The starting design was a 73-residue minibinder that laid two helices against a largely helical patch on the probable chorismate pyruvate-lyase of Nitrosomonas europaea. All structures and effects described here came from comparing computed predictions, and none was measured.

Target sequence: MKVNPPLAWHPAPVSAPVDLHWWLTHRGSLTRLIQDRCEHFRVEPIFQALATACIDELEVMNLRRQTRALVREVYLRCNETPVVFAHSIVRKEHLRGAWRGLSRLGNQSLGTMLFTNPLIQRTPLAFKKLKPHHPLFERACKRLQNRPADLWARRSLFILQHQPILVTEVFLPAIRRL

Starting design: MTREQIEELIRQLESILRSIFAILFRNQEKEEEADAAGDPEAEAAIRAENKALFDIQRKINQMIAYLEEQLRQ

In silico complex, binder last:
């Protein structure tokens, strides 16, 4: 199935402001980067359930439109200000394999788990400027005081035992003040 | 200050920002190299440098915002 051009993800964050471009392209632990600039870091879980994936996640995760996967969404907060909305999706059957225990993560950082296991491989980052009609835009903005006109996001697969988890990070306006 | 003096100062500050970001982007590569080498002291030093550079960048942006407001008056 061809991806509609408005749903495509790109290899570079063309037109992103230079400071946000730096955040978007950093391949290290985003949790660590935020903690370096933040007195109090907290992960706030806001959604975790078996649910259908976004239309632009189906091909990369080899999912059909109606297939439910585990969806986990959190805010990463710096001094209680949300700076990143993280959205992850893993196939249901992989919760009994490589991603065993993922459903019990609670308020722990998924990023910490992903960057401490040397067996996990990561695909190249892909980028997208999210507009209000993108499903992740509304979800990312739900607990914001002010809604921006657009949001920049990045995503990649993390692969363990040939079993992928797709992690999408939506950068919120406050990240630019860190 | 004249309008021309304000505009020249903004251009100079923007040039400094470009230099700061050139360093910051090069530091991403240095961070990856230090991680691959298992050198946590080098990683920490690079992260501290990045923090200082972002602090400077914020101050420069505040100065530019002030100068741009003067052009509107």
């Amino acid at each position: 199935m061809k991806v509609n051009p408005p749903l495509a993800w790109h290899p570079a964050p063309v037109s992103a402001p230079v400071d946000l471009h730096w955040w978007l392209t950093h391949r290290g632990s985003l949790t660590r980067l935020i903690q370096d600039r933040c007195e109090h870091f907290r992960v706030e879980p806001i959604f975790q359930a078996l649910a259908t994936a976004c239309i632009d996640e189906l091909e990369v995760m080899n999912l059909r439109r109606q297939t439910r996967a585990l969806v986990r969404e959190v805010y990463l907060r710096c001094n209680e200000t949300p700076v990143v909305f993280a959205h992850s999706i893993v196939r249901k059957e992989h919760l009994r394999g490589a991603w065993r225990g993922l459903s019990r993560l609670g308020n722990q950082s998924l990023g910490t788990m992903l960057f401490t296991n040397p067996l996990i491989q990561r695909t190249p980052l892909a980028f997208k400027k999210l507009k209000p009609h993108h499903p992740l835009f509304e979800r990312a903005c739900k607990r914001l005081q002010n809604r921006p006109a657009d949001l920049w996001a990045r995503r990649s697969l993390f692969i363990l035992q040939h079993q992928p988890i797709l992690v999408t990070e939506v950068f919120l306006p406050a990240i630019r003040r860190l | 200050m004249t309008r021309e003096q304000i505009e020249e100062l903004i251009r100079q500050l923007e040039s400094i920002l470009r230099s700061i970001f050139a360093i910051l982007f090069r530091n991403q590569e240095k961070e990856e190299e230090a991680d691959a080498a298992g050198d946590p002291e080098a990683e920490a030093a690079i992260r501290a440098e990045n923090k200082a550079l972002f602090d400077i960048q914020r101050k420069i942006n505040q100065m530019i915002a002030y100068l741009e407001e003067q052009l509107r008056q």

On binder helix 1, F21, L24 and F25 together covered target V18, D19, H21 and W22. Binder Q28 hydrogen-bonded to target T25 and the W22 backbone, and binder E31 to target H26. On helix 2, F54 rested against target W22 and R37, R47 formed a salt bridge with target D36, and R58 bonded to the backbone of target L178. All mutations were in the binder, and the starting design was the first lead.

Adding F25L+N61Q was predicted to make binding far weaker. Binder F25 had covered target V18, H21 and W22, while N61 had no lasting partner. Leucine offers less surface than phenylalanine, but the variant could not be placed reliably, so the cause remained uncertain.

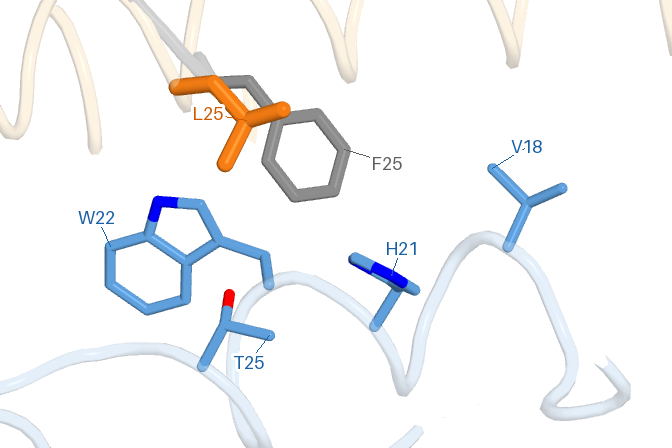
F25L is shown beside target V18, H21, W22 and T25, with the old side chain gray, the new one orange and target residues blue. Dashes in these pictures mark polar contacts in a single prediction; the text counts only contacts that most of the models share.

Carrying F25L+E32W, the binder was expected to attach far less firmly than the starting design. Binder E32 had only grazed target R27, and again no dependable pose emerged. Suspicion fell on the shared F25L, although it was never tried alone.

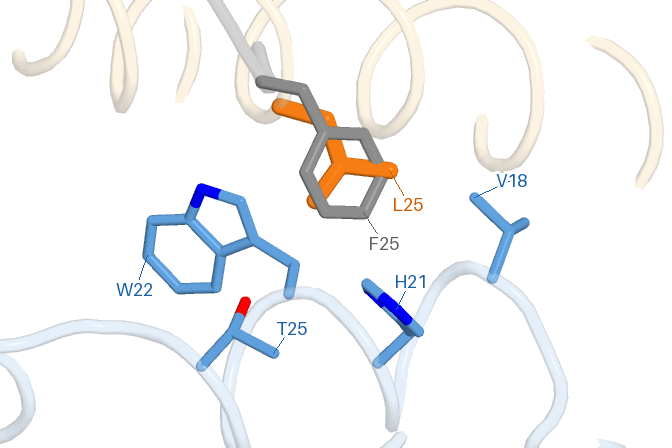
F25L appears with target V18, H21, W22 and T25.

F25L+Q28M+N50D+F54W rendered the binder far less potent in the prediction, with no trustworthy pose. Binder N50 had been marginal, but F25, Q28 and F54 all pressed on target W22. Methionine cannot reproduce glutamine's side-chain hydrogen bonding, which may have contributed.

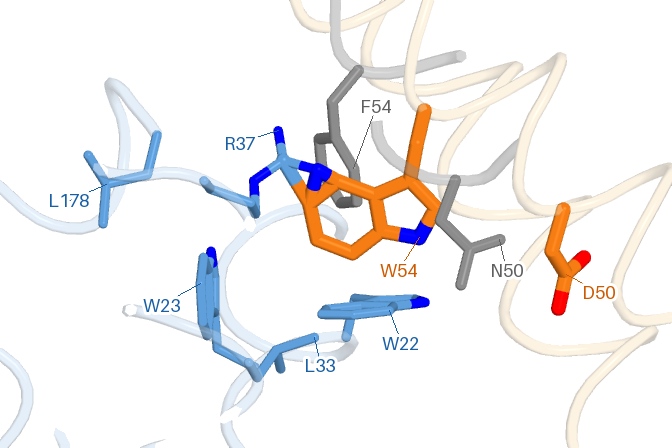
F54W and N50D are drawn with target W22, W23, L33, R37 and L178.

Once L17I+A22R+R26K+E32W was made, the modelled grip tightened slightly, and this variant became the current lead. Binder W32 lay against target R27, plausibly because an indole ring suits arginine's flat, charged end, and binder E29 gained a salt bridge to the same residue. The other mutated positions made no lasting contact, and credit could not be divided.

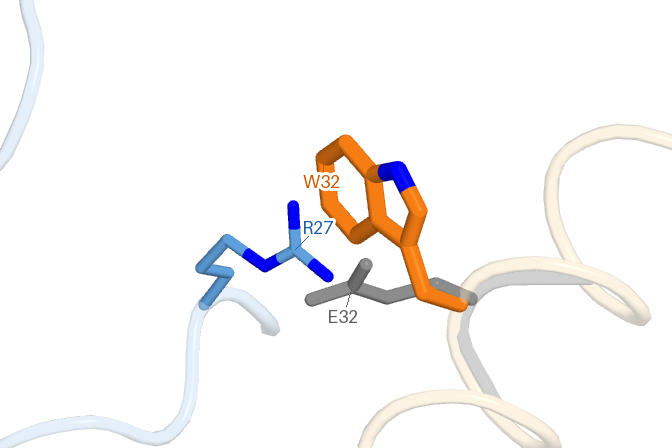
E32W is shown next to target R27.

Adding D55A+N61Q was predicted to make binding tighter, and both mutations were carried forward. Neither binder position engaged the target consistently before or after, so the contacts did not explain the gain.

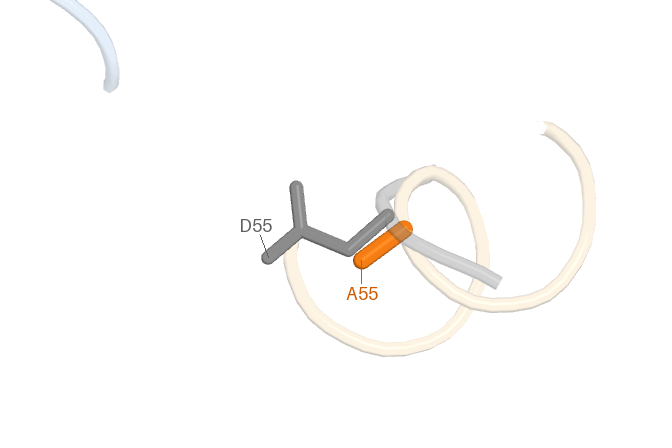
D55A is shown with no target residue near enough to draw.

Carrying F25E+Q28R+R47E+A48E, the binder was expected to attach less firmly than the current lead, which stood. Binder E25 added hydrogen bonds to target H21 and the W22 backbone, R28 preserved glutamine's bonding partners, and position 48 stayed out of contact. However, binder E47 lost the salt bridge to target D36, whose charge it now shared. The pose shifted and polar links from binder L24, E29 and E31 disappeared, perhaps outweighing the new bonds.

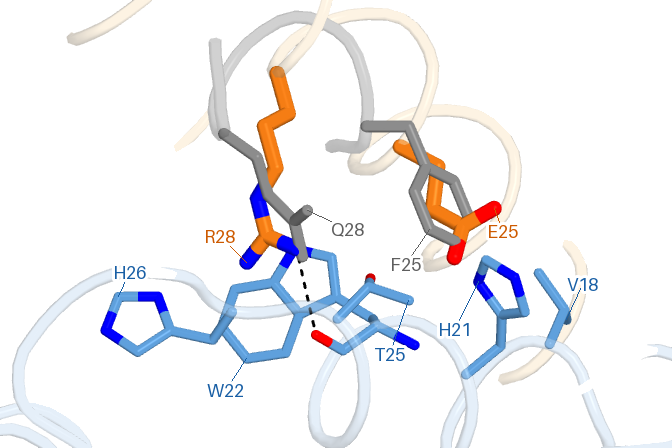
F25E and Q28R appear among target V18, H21, W22, T25 and H26.

F25L+E33A+F54W+Q57K rendered the modelled binder slightly more potent, making it the current lead. The larger ring of binder W54 reached target W23 as well as W22 and R37, binder K57 gained a hydrogen bond to the target R176 backbone, and position 33 remained uninvolved. In a shifted pose, binder F21 also reached target W22, though the L24 backbone bond and E29 salt bridge from the binder were lost. Binder L25 kept phenylalanine's partners, so its acceptability apparently depended on the surrounding sequence.

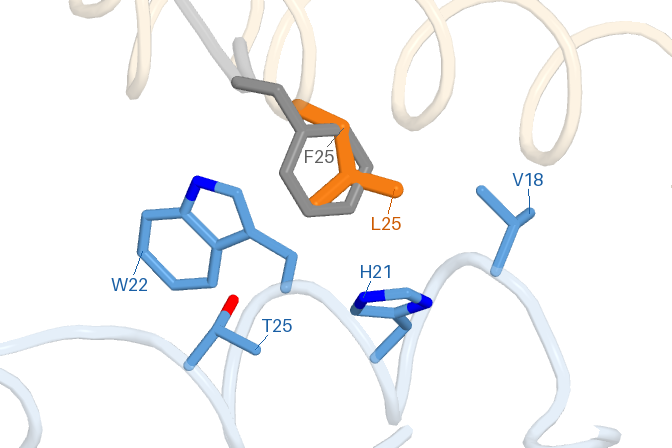
F25L is drawn against target V18, H21, W22 and T25.

With L25I+Q28R+W32E+W54F made, the predicted grip about matched that of the current lead, which was retained. Binder I25, E32 and F54 gave up target V18, R27 and W23, respectively. Binder R28 kept its position's hydrogen bonds and touched target H26, while Q61 replaced K57 as the binder's link to the target R176 backbone, possibly offsetting those losses.

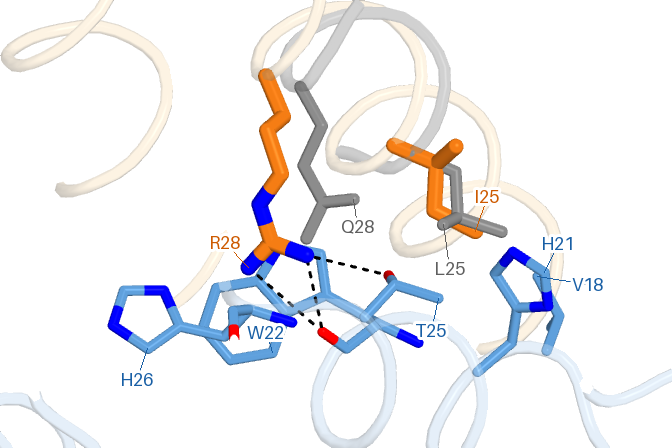
Q28R and L25I are shown with target V18, H21, W22, T25 and H26.

Adding N50D+R58K made computed binding tighter, and the pair entered the current lead. Binder position 50 had no steady partner either way, and K58 only brushed target R177 and L178, where R58 had by now lost its hold. The benefit may have been indirect: binder Q28 regained contact with target H26, and binder Q61 took over the bond to the target R176 backbone.

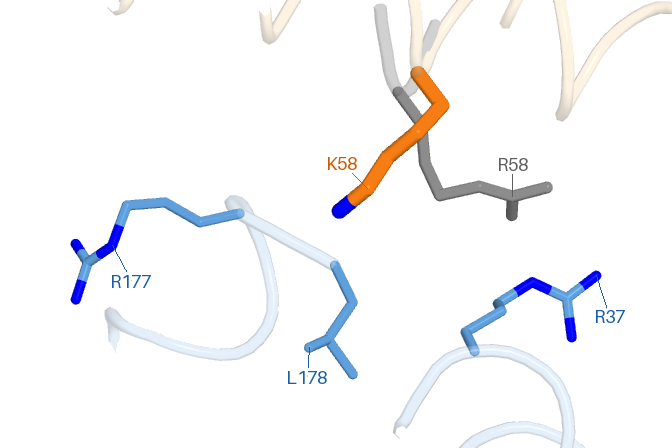
R58K appears near target R37, R177 and L178.

Carrying R22V+Q61L, the binder was expected to attach about as firmly, and the pair was not kept. Binder position 22 skimmed target V18 in both forms. Binder L61 traded the backbone hydrogen bond for packing against target R177, and W54 reached target L178, suggesting a roughly even exchange.

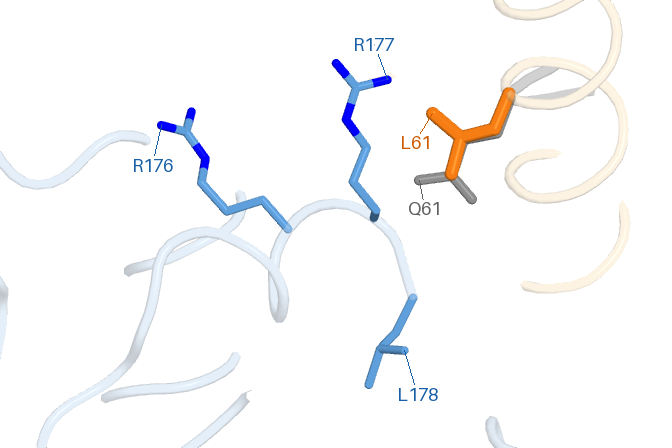
Q61L is shown beside target R176, R177 and L178.

L24M+Q28G+K57F+Q61E was predicted to render the binder far less potent, and left it without a reliable placement. Binder L24 had leaned on target W22, while Q28, K57 and Q61 had bonded to the target backbone at W22, L178 and R176. Glycine, phenylalanine and glutamate lack side-chain hydrogen-bond donors, so removing these anchors together was a likely cause.

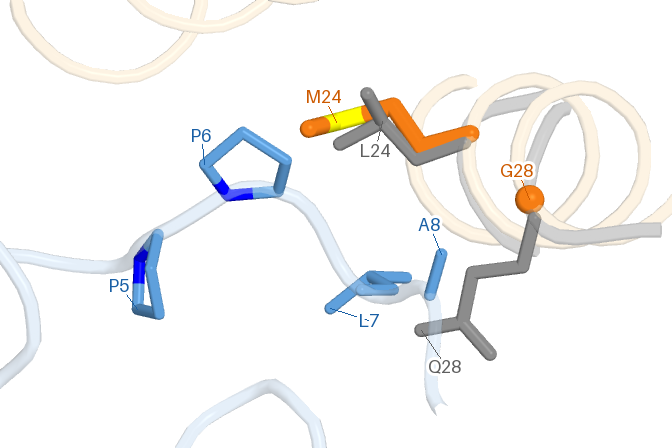
Q28G and L24M are shown with the old binder overlaid on the new pose, near target P5, P6, L7 and A8.

Once F21Y+W32E+A37D+W54I was made, the modelled grip was far looser than the current lead's. Binder Y21 kept the same neighbours, E32 formed a salt bridge with target R27, and D37 stayed clear. Binder I54 still met target R37 but lost W22 and W23. The missing ring seemed the likeliest cause, although a cost from tyrosine's hydroxyl could not be excluded.

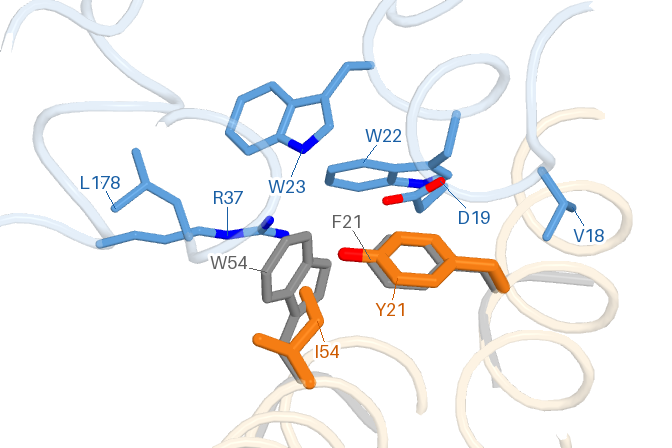
F21Y and W54I appear with target V18, D19, W22, W23, R37 and L178.

Adding R18Y+F21K+L24M+W54E was expected to make binding far weaker. Binder Y18 and M24 preserved their packing, and K21 and E54 formed salt bridges with target D19 and R37, respectively. Both charged residues lost target W22, however, and binder E54 also lost target W23. Charge pairing apparently could not replace aromatic cover over these tryptophans.

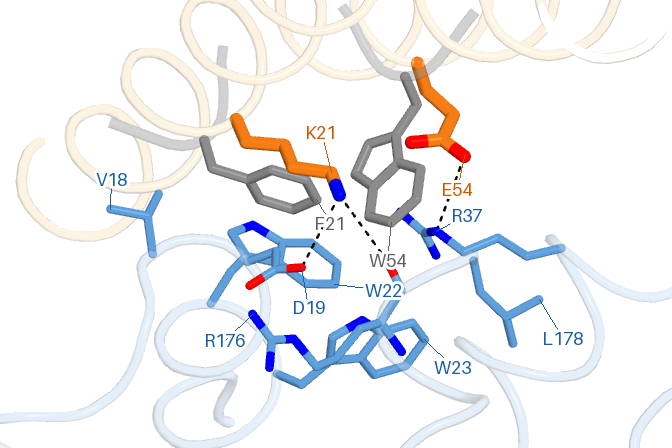
F21K and W54E are drawn with target V18, D19, W22, W23, R37, R176 and L178.

Carrying Q5E+W32E, the binder was predicted to attach with about equal firmness, leaving the current lead unchanged. Binder position 5 lay outside the interface, and E32 merely grazed target R27 where tryptophan had packed. That packing therefore seemed to matter little at this stage.

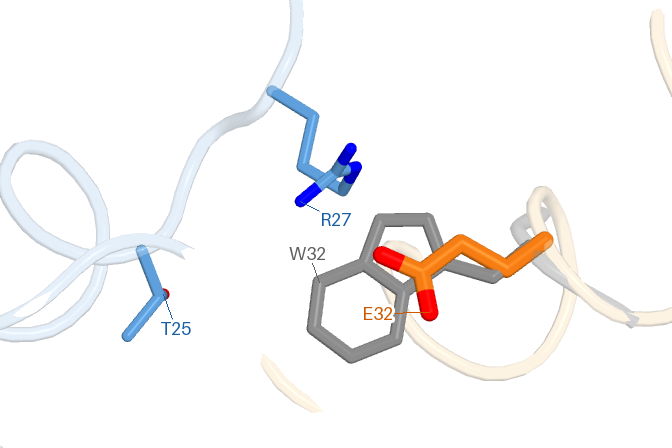
W32E is shown alongside target T25 and R27.

R18L+K58W rendered the binder less potent in the model and was dropped. Binder L18 still touched target V18, but W58 lost lysine's light contact with target R177 and L178. Despite a new salt bridge from binder E68 to target R177, binder Q28 and Q61 let go of target H26 and R176, which may explain the decline.

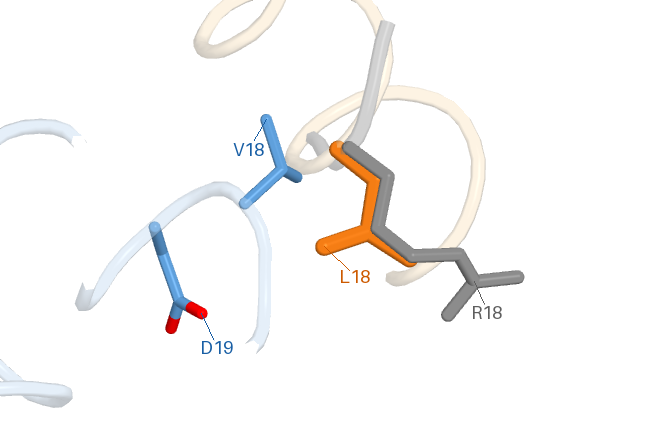
R18L appears beside target V18 and D19.

Once E7R+W32E+D35E+W54F was made, the computed grip was about as tight as the current lead's, and the variant was not adopted. Binder positions 7 and 35 remained out of contact, and E32 scarcely reached target R27. Binder F54 covered target W22, W23, R37 and L178, suggesting that either ring could serve here. New polar links from binder E31 to target H26 and R32 may have balanced the lost bond from binder K57 to target L178.

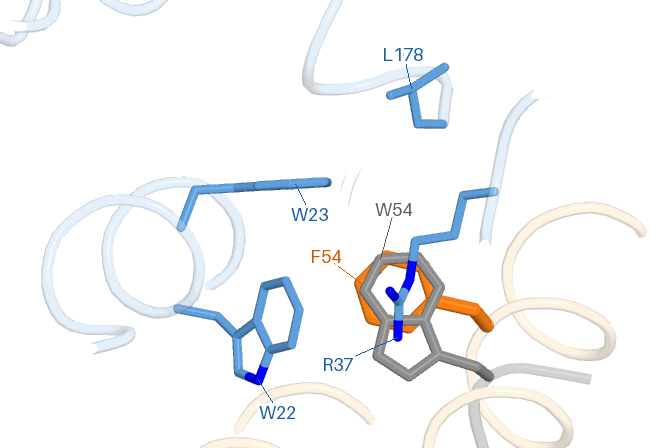
W54F is drawn among target W22, W23, R37 and L178.

The best design overall was the lead established by N50D+R58K, which also carried L17I+A22R+R26K+E32W, D55A+N61Q and F25L+E33A+F54W+Q57K. It had a confidently modelled interface and was predicted to bind far more tightly than the starting design.

Final design: MTREQIEELIRQLESIIRSIFRILLKNQEKEWAADAAGDPEAEAAIRAEDKALWAIKKKIQQMIAYLEEQLRQ

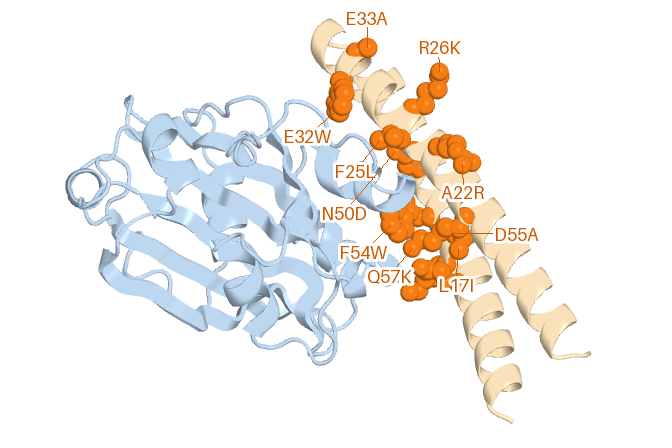
The whole final complex is shown with the target pale blue, the binder pale orange and side chains that differ from the start as orange spheres.

The predictions favored a binder that surrounded target W22 with hydrophobic side chains, here F21, L24, L25 and W54. Binder position 54 accepted tryptophan or phenylalanine, whereas leucine at 25 fared well only in some backgrounds. Around this core, they favored a hydrogen-bond donor at binder position 28, glutamine or possibly arginine, facing target T25 and the W22 backbone. Binder K57 and Q61 supplied donors to the target's C-terminal backbone, although leucine was tolerated at 61, and tryptophan at binder position 32 appeared dispensable. The changes to avoid, each inferred from combined mutations, were losing the ring at binder position 54, trading the aromatics at 21 and 54 for salt bridges, and stripping the donors at 28, 57 and 61 together.